Researcher: A phenylalanine in a loop, with acidic residues nearby, marks this site on an anti-sigma factor antagonist from Bacillota. The binder is a 68-residue miniprotein.

Target: MEVALTQKESCLIAALNGELDVATVPWARAQLEAALTPGIKGLVLDVSRVTFMDSSGLGFLLGRYRWFMERGGAVAVAGARSQVKRVLELSGLAKIMPVTATVKEALERVGREK

Starting binder: MEFTKEEKEKLEKLMKQSNEDLDEFLKERGIDYDDLENIPENEESFQYRMKLVDKFSKFYREIREKRQ

Predicted structure:
């Protein structure tokens, strides 16, 4: 699992690469937590290169969502496809946070939610 | 990932069944709307959704591993 972090204005963009499961979630969480500063008001999770996700991965996404919502922020998921898209839909997470085709769309949704 | 037609059909059937099982679970409990934003992770419907996710994910991984 690789995590690439960039920031655009007050939004953190986390590009995840690989599998997001019980073995990898602790690493991904640590990378995100280290990059969060008080000025970050939004999160885009780019999952276009995530090839597999289980309930641990979904719990990670939900935990990030709740953390930002408690602080008046916003979260969007970009690039979900194949197995990742199917489990996002089955879990119901797609009903509460934007799931967009591109990072650009996700950034627009996060910016509008502020 | 390139799955055979038969593998894709099995995955589609499992996902369809999982959604039907979820719908029935919610109807049995009188849940017309599921407010996931405020649902604790130990809440029954959240736990059931995660169980269905893991069932699908395990099957997907098994098929993928057989192709390798």
């Amino acid at each position: 699992m690789e995590v690439a972090l960039t920031q655009k204005e007050s939004c953190l963009i986390a590009a995840l690469n690989g599998e997001l499961d019980v073995a990898t979630v602790p690493w991904a969480r640590a990378q995100l937590e280290a990059a969060l500063t008080p000025g970050i008001k939004g999160l885009v999770l780019d999952v276009s290169r995530v090839t597999f996700m289980d309930s641990s991965g979904l719990g990670f996404l939900l935990g990030r969502y709740r953390w930002f919502m408690e602080r008046g922020g916003a979260v969007a998921v970009a690039g979900a496809r194949s197995q990742v898209k199917r489990v996002l839909e089955l879990s119901g997470l797609a009903k509460i946070m934007p799931v967009t085709a591109t990072v650009k769309e996700a950034l627009e949704r996060v910016g509008r939610e502020k | 990932m390139e799955f055979t037609k038969e593998e894709k059909e099995k995955l589609e059937k499992l996902m369809k069944q999982s959604n039907e099982d979820l719908d029935e679970f919610l109807k049995e409990r009188g849940i017309d709307y599921d407010d996931l934003e405020n649902i604790p992770e130990n809440e029954e419907s959240f736990q059931y959704r995660m169980k269905l996710v893991d069932k699908f994910s395990k099957f997907y991984r098994e098929i993928r591993e057989k192709r390798q």

Modeller: All the structures and binding effects here are computed predictions, and none is a laboratory measurement. The binder's third helix runs from the target's Leu62, past Leu58 and Val87, to that phenylalanine, Phe52. Its first helix lies beside the target's Arg86 and Leu90. Each round of mutations is compared with the parent sequence, the best design so far.

Researcher: Does binding get worse or better with E12Q, L22M and E37L?

Modeller: Worse, most likely. Neutral Gln12 gives up the salt bridge to target Arg86, Met22 loses a faint touch on target Leu90, and Leu37 shifts from target Ile96 to Lys95. The lost charge pair is a plausible cause, though it isn't isolated.

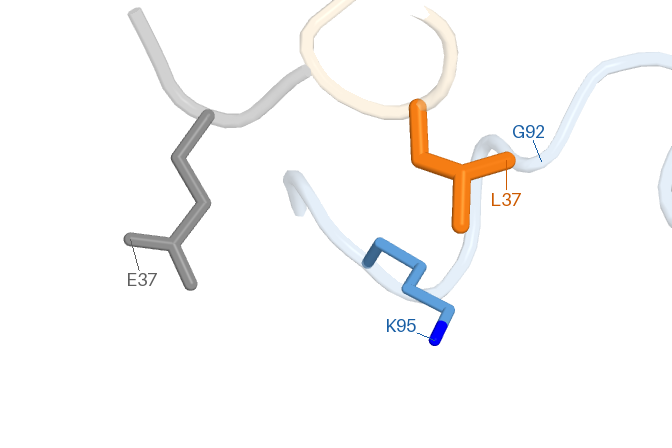
E37L near target Gly92 and Lys95, with the old side chain gray, the new one orange and target residues blue. These views use one predicted model apiece and draw its polar contacts as dashes; some don't hold up in repeat predictions, and the text doesn't count them.

Researcher: Is the variant with E12D, E41N and F46K worse than the parent sequence?

Modeller: Yes, it is predicted to be far worse, with no reliable bound arrangement. Asp12 keeps its charge, and Glu41 only grazed the target. Phe46, however, covered target Leu62, a greasy surface that probably suits lysine poorly.

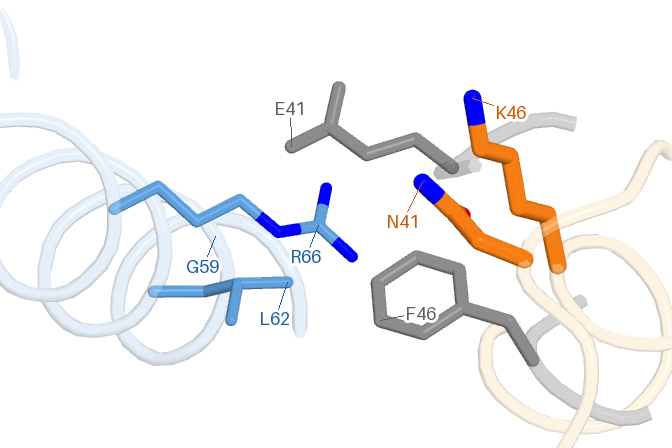
E41N and F46K overlaid on the parent's pose, near target Gly59, Leu62 and Arg66.

Researcher: Could F46K, R49A and L52F cost the binder some grip?

Modeller: Yes, the modelled grip loosens greatly, and no convincing complex forms. Lysine again replaces the ring on target Leu62, alanine removes most of the side chain that met target Ser91, and a bulkier ring replaces the leucine on target Leu90. Any of these could contribute.

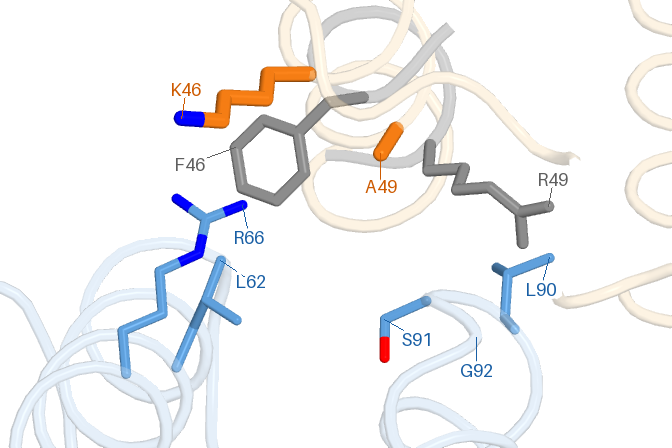
R49A and F46K overlaid on the parent's pose, near target Leu62, Leu90 and Ser91.

Researcher: What would you expect from E41R, F56V and S57D?

Modeller: Expect much weaker binding, with the binder's placement uncertain. Valine probably cannot span target Gln83, Arg86 and Val87 as Phe56 does. Ser57 hydrogen-bonds to target Gln83 and the Met53 backbone, and aspartate there would put like charge beside target Asp54. Arg41 might likewise repel target Arg66.

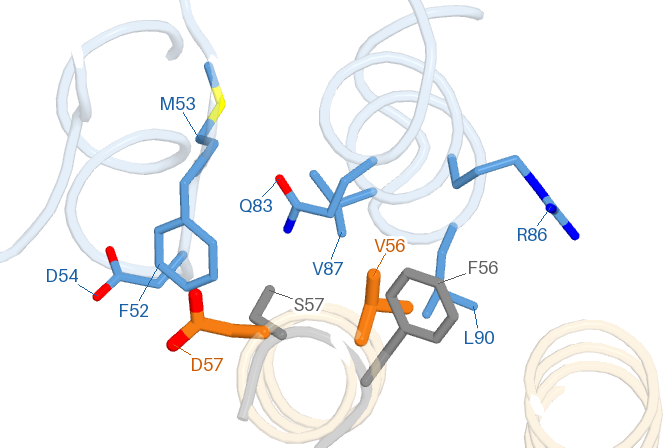
S57D and F56V overlaid on the parent's pose, near target Met53, Asp54, Gln83 and Arg86.

Researcher: Do M15Y, R49Y and S57T make binding worse or better?

Modeller: Much worse, most likely, and no dependable pose emerges. Tyrosines replace flexible chains against target Arg86, Leu90 and Ser91. Threonine keeps Ser57's hydroxyl, but its extra methyl may crowd the spot by target Phe52 and Asp54.

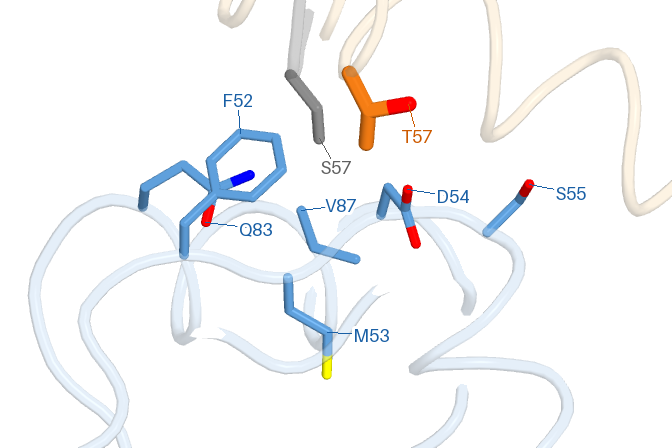
S57T beside target Phe52, Met53, Asp54 and Gln83.

Researcher: Is the E12F, L36Q and I39V variant a worse binder?

Modeller: Yes, far worse in the prediction. Phe12 cannot pair with target Arg86, polar Gln36 leaves target Ile96, and position 39 loses its backbone hydrogen bond to target Arg66. These losses at separate places probably add up.

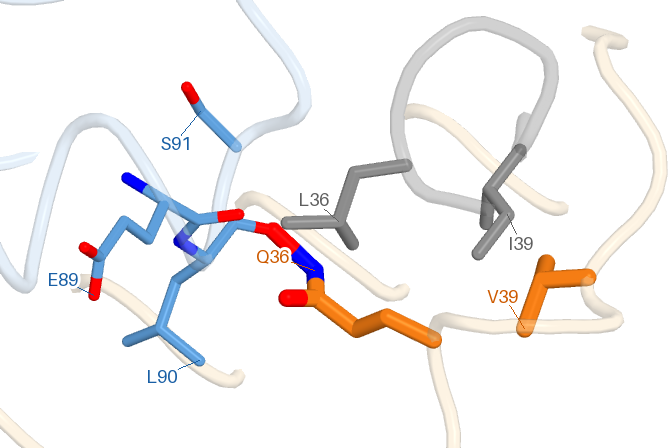
L36Q and I39V, with the old binder overlaid on the new pose, near target Glu89, Leu90 and Ser91.

Researcher: Could E12D, F56Y and I63L loosen the grip?

Modeller: No, the predicted grip tightens, and this becomes the parent sequence. Asp12 preserves the salt bridge to target Arg86. Tyr56 keeps the ring against target Gln83, Arg86 and Val87 and adds a hydrogen bond to Arg86. That bond is the likeliest gain, since position 63 makes no lasting contact either way.

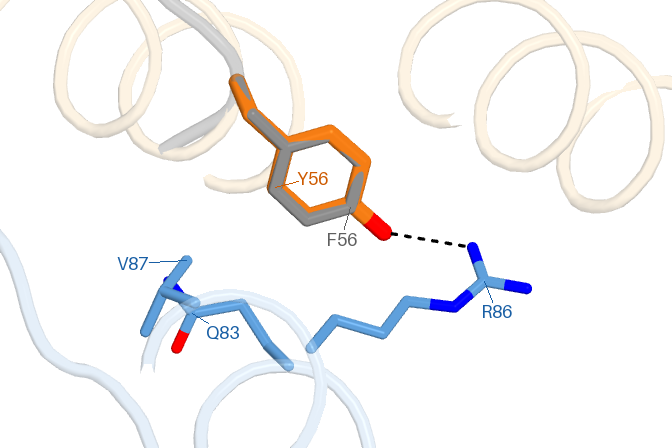
F56Y against target Gln83, Arg86 and Val87.

Researcher: What should we expect from N19S, R49Y and Y56W?

Modeller: Much weaker binding, probably. Ser19 still just brushes target Leu90, and Tyr49 hydrogen-bonds to the target's Ser91 backbone. Trp56 keeps tyrosine's neighbours but loses the bond to target Arg86. The binder's Val53 also leaves target Val87 and Leu90, suggesting that the new rings disturb the central fit.

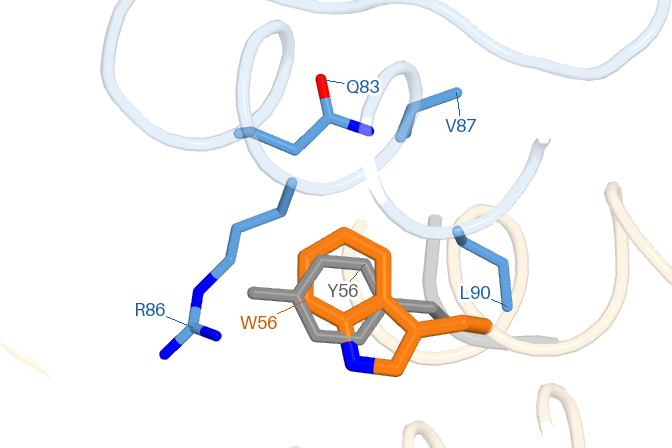
Y56W among target Gln83, Arg86, Val87 and Leu90.

Researcher: Is binding worse or better with L22V, F46I and R61T?

Modeller: Worse, most likely. Thr61 is short and neutral, so it loses the salt bridges to target Glu19 and Asp21 and hardly reaches Phe52. Ile46 only skims target Leu62, while position 22 stays marginal. A new salt bridge from binder Glu43 to target Arg66 apparently cannot compensate.

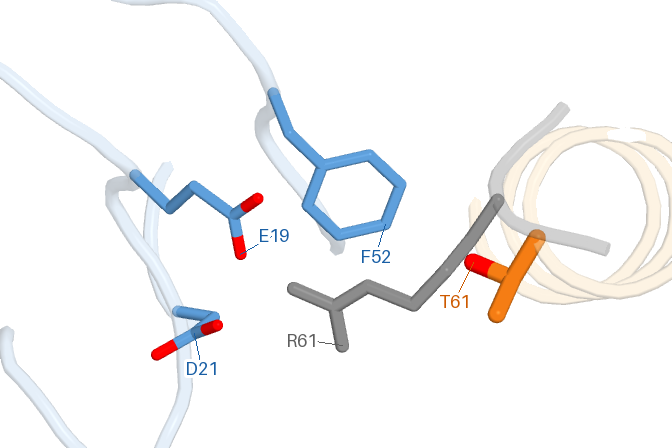
R61T near target Glu19, Asp21 and Phe52.

Researcher: Is the variant with Y33F, L36F and Y56K worse than its parent?

Modeller: Yes, far worse by prediction, with no trustworthy pose. Positions 33 and 36 had only light contact around target Lys95. Lys56 is the stronger suspect, because it removes the ring and brings positive charge toward target Arg86.

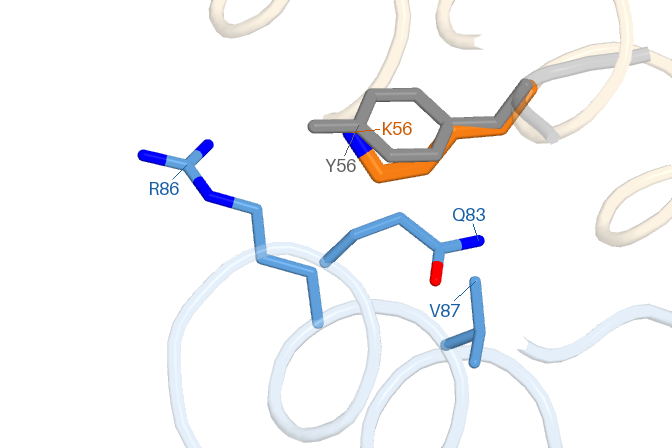
Y56K near target Gln83, Arg86 and Val87.

Researcher: Could E37V, M50I and R64M cost some grip?

Modeller: Yes, the computed grip loosens. Branched Ile50 keeps target Ser55 and Leu58 but misses Ser91. Met64 rests against target Phe52 at the price of the salt bridge to Glu19, and Val37 remains peripheral. Reach and charge may both matter.

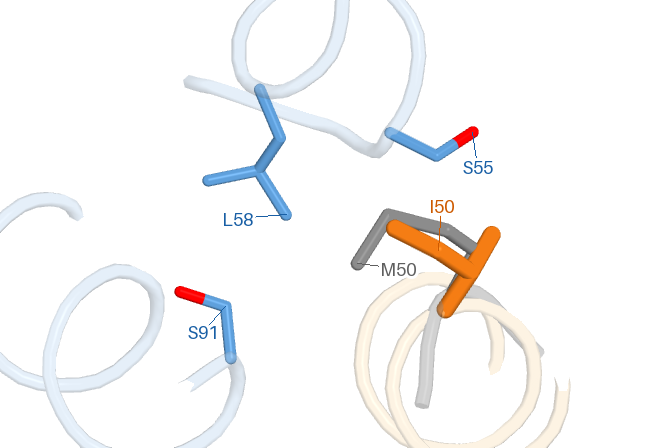
M50I beside target Ser55, Leu58 and Ser91.

Researcher: What would you expect with E37N, Y56D and S57N?

Modeller: Expect far weaker binding. Asn37 gains a hydrogen bond to target Tyr65, and Asn57 retains serine's hydrogen bonds, though it loses contact with target Asp54. Asp56 abandons target Gln83, Arg86 and Val87, which suggests that opposite charge near the arginine cannot replace a ring.

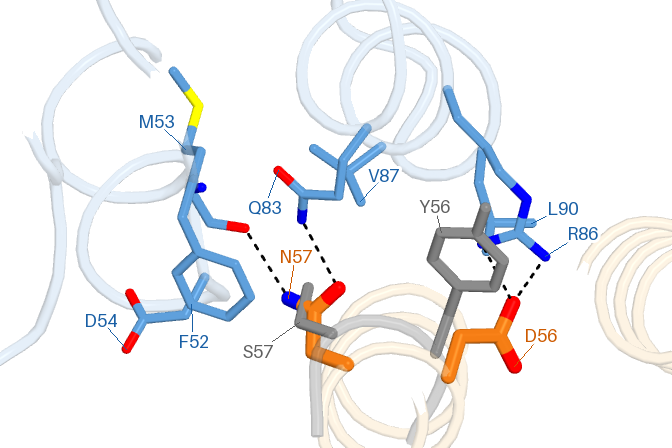
S57N and Y56D near target Phe52, Met53, Gln83 and Arg86.

Researcher: Do E37I, F46Y and Y60R leave binding worse or better?

Modeller: Worse, most likely. Ile37 settles against target Ile96, and Tyr46 still covers target Leu62. Arg60 keeps target Gln83 but loses Phe52, so the missing contact between aromatic rings is a reasonable explanation.

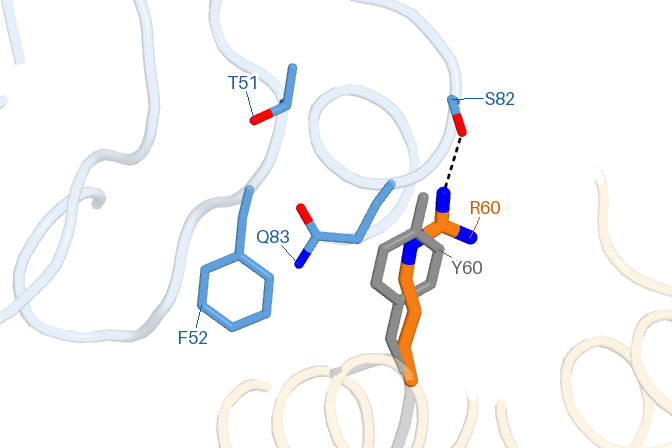
Y60R near target Thr51, Phe52, Ser82 and Gln83.

Researcher: Is the R49E, Y56H and R64Q variant worse?

Modeller: Yes, it is predicted to be much worse, with no credible placement. Glu49 reverses the charge beside target Ser91, Gln64 cannot form the salt bridge to target Glu19, and His56 offers a smaller, more polar ring to target Val87. Their shares can't be separated.

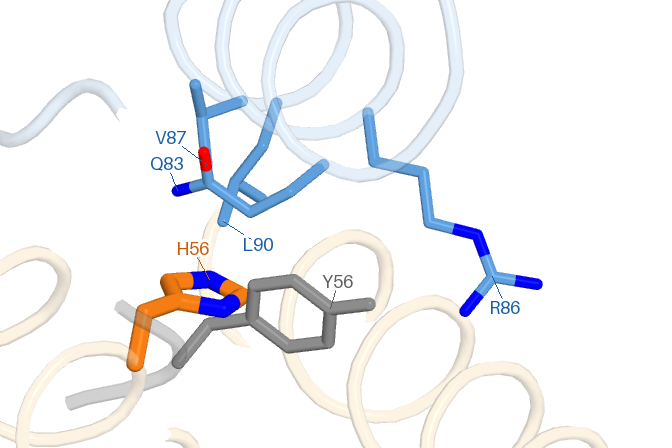
Y56H overlaid on the parent's pose, near target Gln83, Arg86, Val87 and Leu90.

Researcher: Could K10E, Q17K and N19D weaken the hold?

Modeller: Yes, the modelled hold weakens. Positions 10 and 17 stay off the target, and position 19 still only grazes target Leu90. The binder's Tyr56 loses its hydrogen bond to target Arg86, but the mutated residues' own contacts don't explain why.

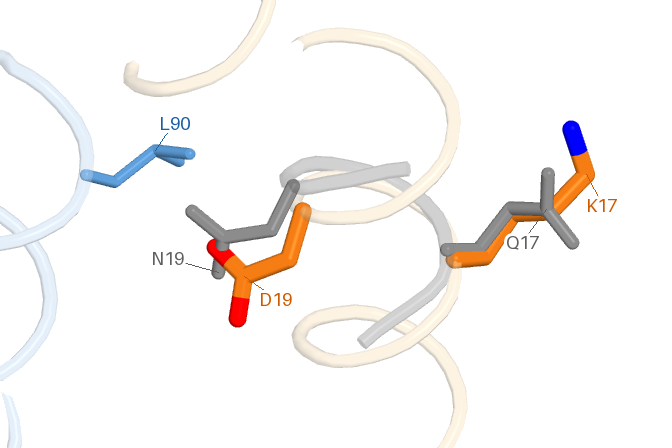
N19D and Q17K, with target Leu90.

Researcher: What would you expect from L11A, D12L and Y56K?

Modeller: Much weaker binding, probably, and the pose is unresolved. All of these positions bordered target Arg86. The mutations remove Leu11's light touch, Asp12's salt bridge and Tyr56's ring and hydrogen bond, while adding a potentially repelling lysine.

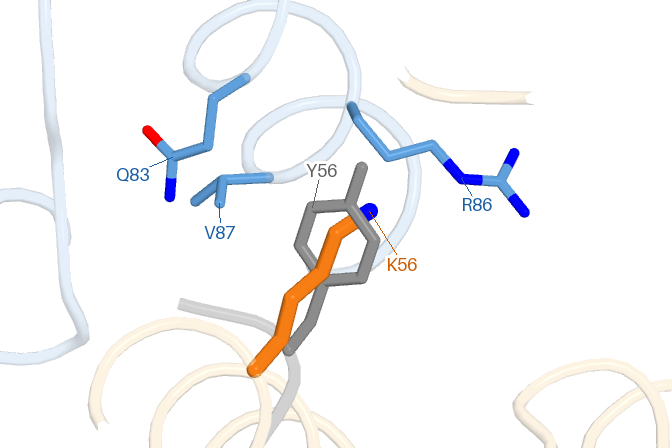
Y56K facing target Gln83, Arg86 and Val87.

Researcher: Does binding get worse or better with M1G, M15F and Y33D?

Modeller: Better, most likely, and these mutations are kept. Phe15 holds target Arg86 and Leu90 and extends to Glu89. Asp33 sits more closely against the oppositely charged target Lys95, while position 1 stays off the target. Binder Leu36 regains target Ile96, although Tyr56 loses target Val87. Broader coverage plausibly helps, but no single mutation can take the credit.

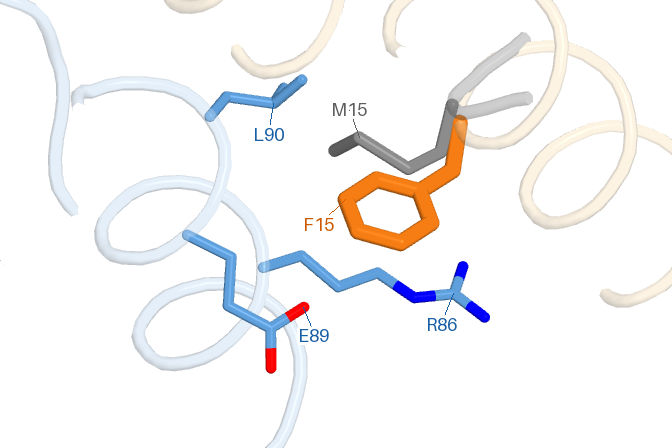
M15F against target Arg86, Glu89 and Leu90.

Researcher: Which design is best overall?

Modeller: That one, carrying M1G, E12D, M15F, Y33D, F56Y and I63L. It is predicted to bind better than the start, with a confidently modelled interface.

Final binder: GEFTKEEKEKLDKLFKQSNEDLDEFLKERGIDDDDLENIPENEESFQYRMKLVDKYSKFYRELREKRQ

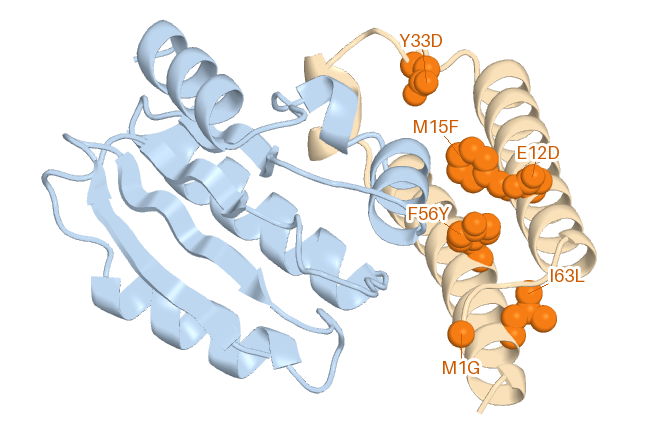
The final complex, with the target pale blue, the binder pale orange and side chains that differ from the start as orange spheres.

Researcher: So what does this target want from a binder?

Modeller: Since the mutations came in groups, each preference is an inference. Around target Arg86, the predictions favor an acid at binder position 12, tyrosine at 56 and phenylalanine at 15, which also covers target Leu90. Near target Phe52, they favor a small serine at 57 and an aromatic ring at 60, with arginines at 61 and 64 for the target's acidic loop.

In the middle, the favored design keeps binder Phe46 on target Leu62, Met50 and Val53 on target Leu58, and Arg49 by target Ser91. Binder Asp54 hydrogen-bonds to target Ser55 despite the like charge of target Asp54 nearby. At the edge, binder Asp33 and Leu36 meet target Lys95.

The predictions argue against giving up the salt bridges, putting lysine at 46, replacing Arg49 or enlarging Ser57. At 56, they disfavor charged or small side chains, and even histidine or tryptophan.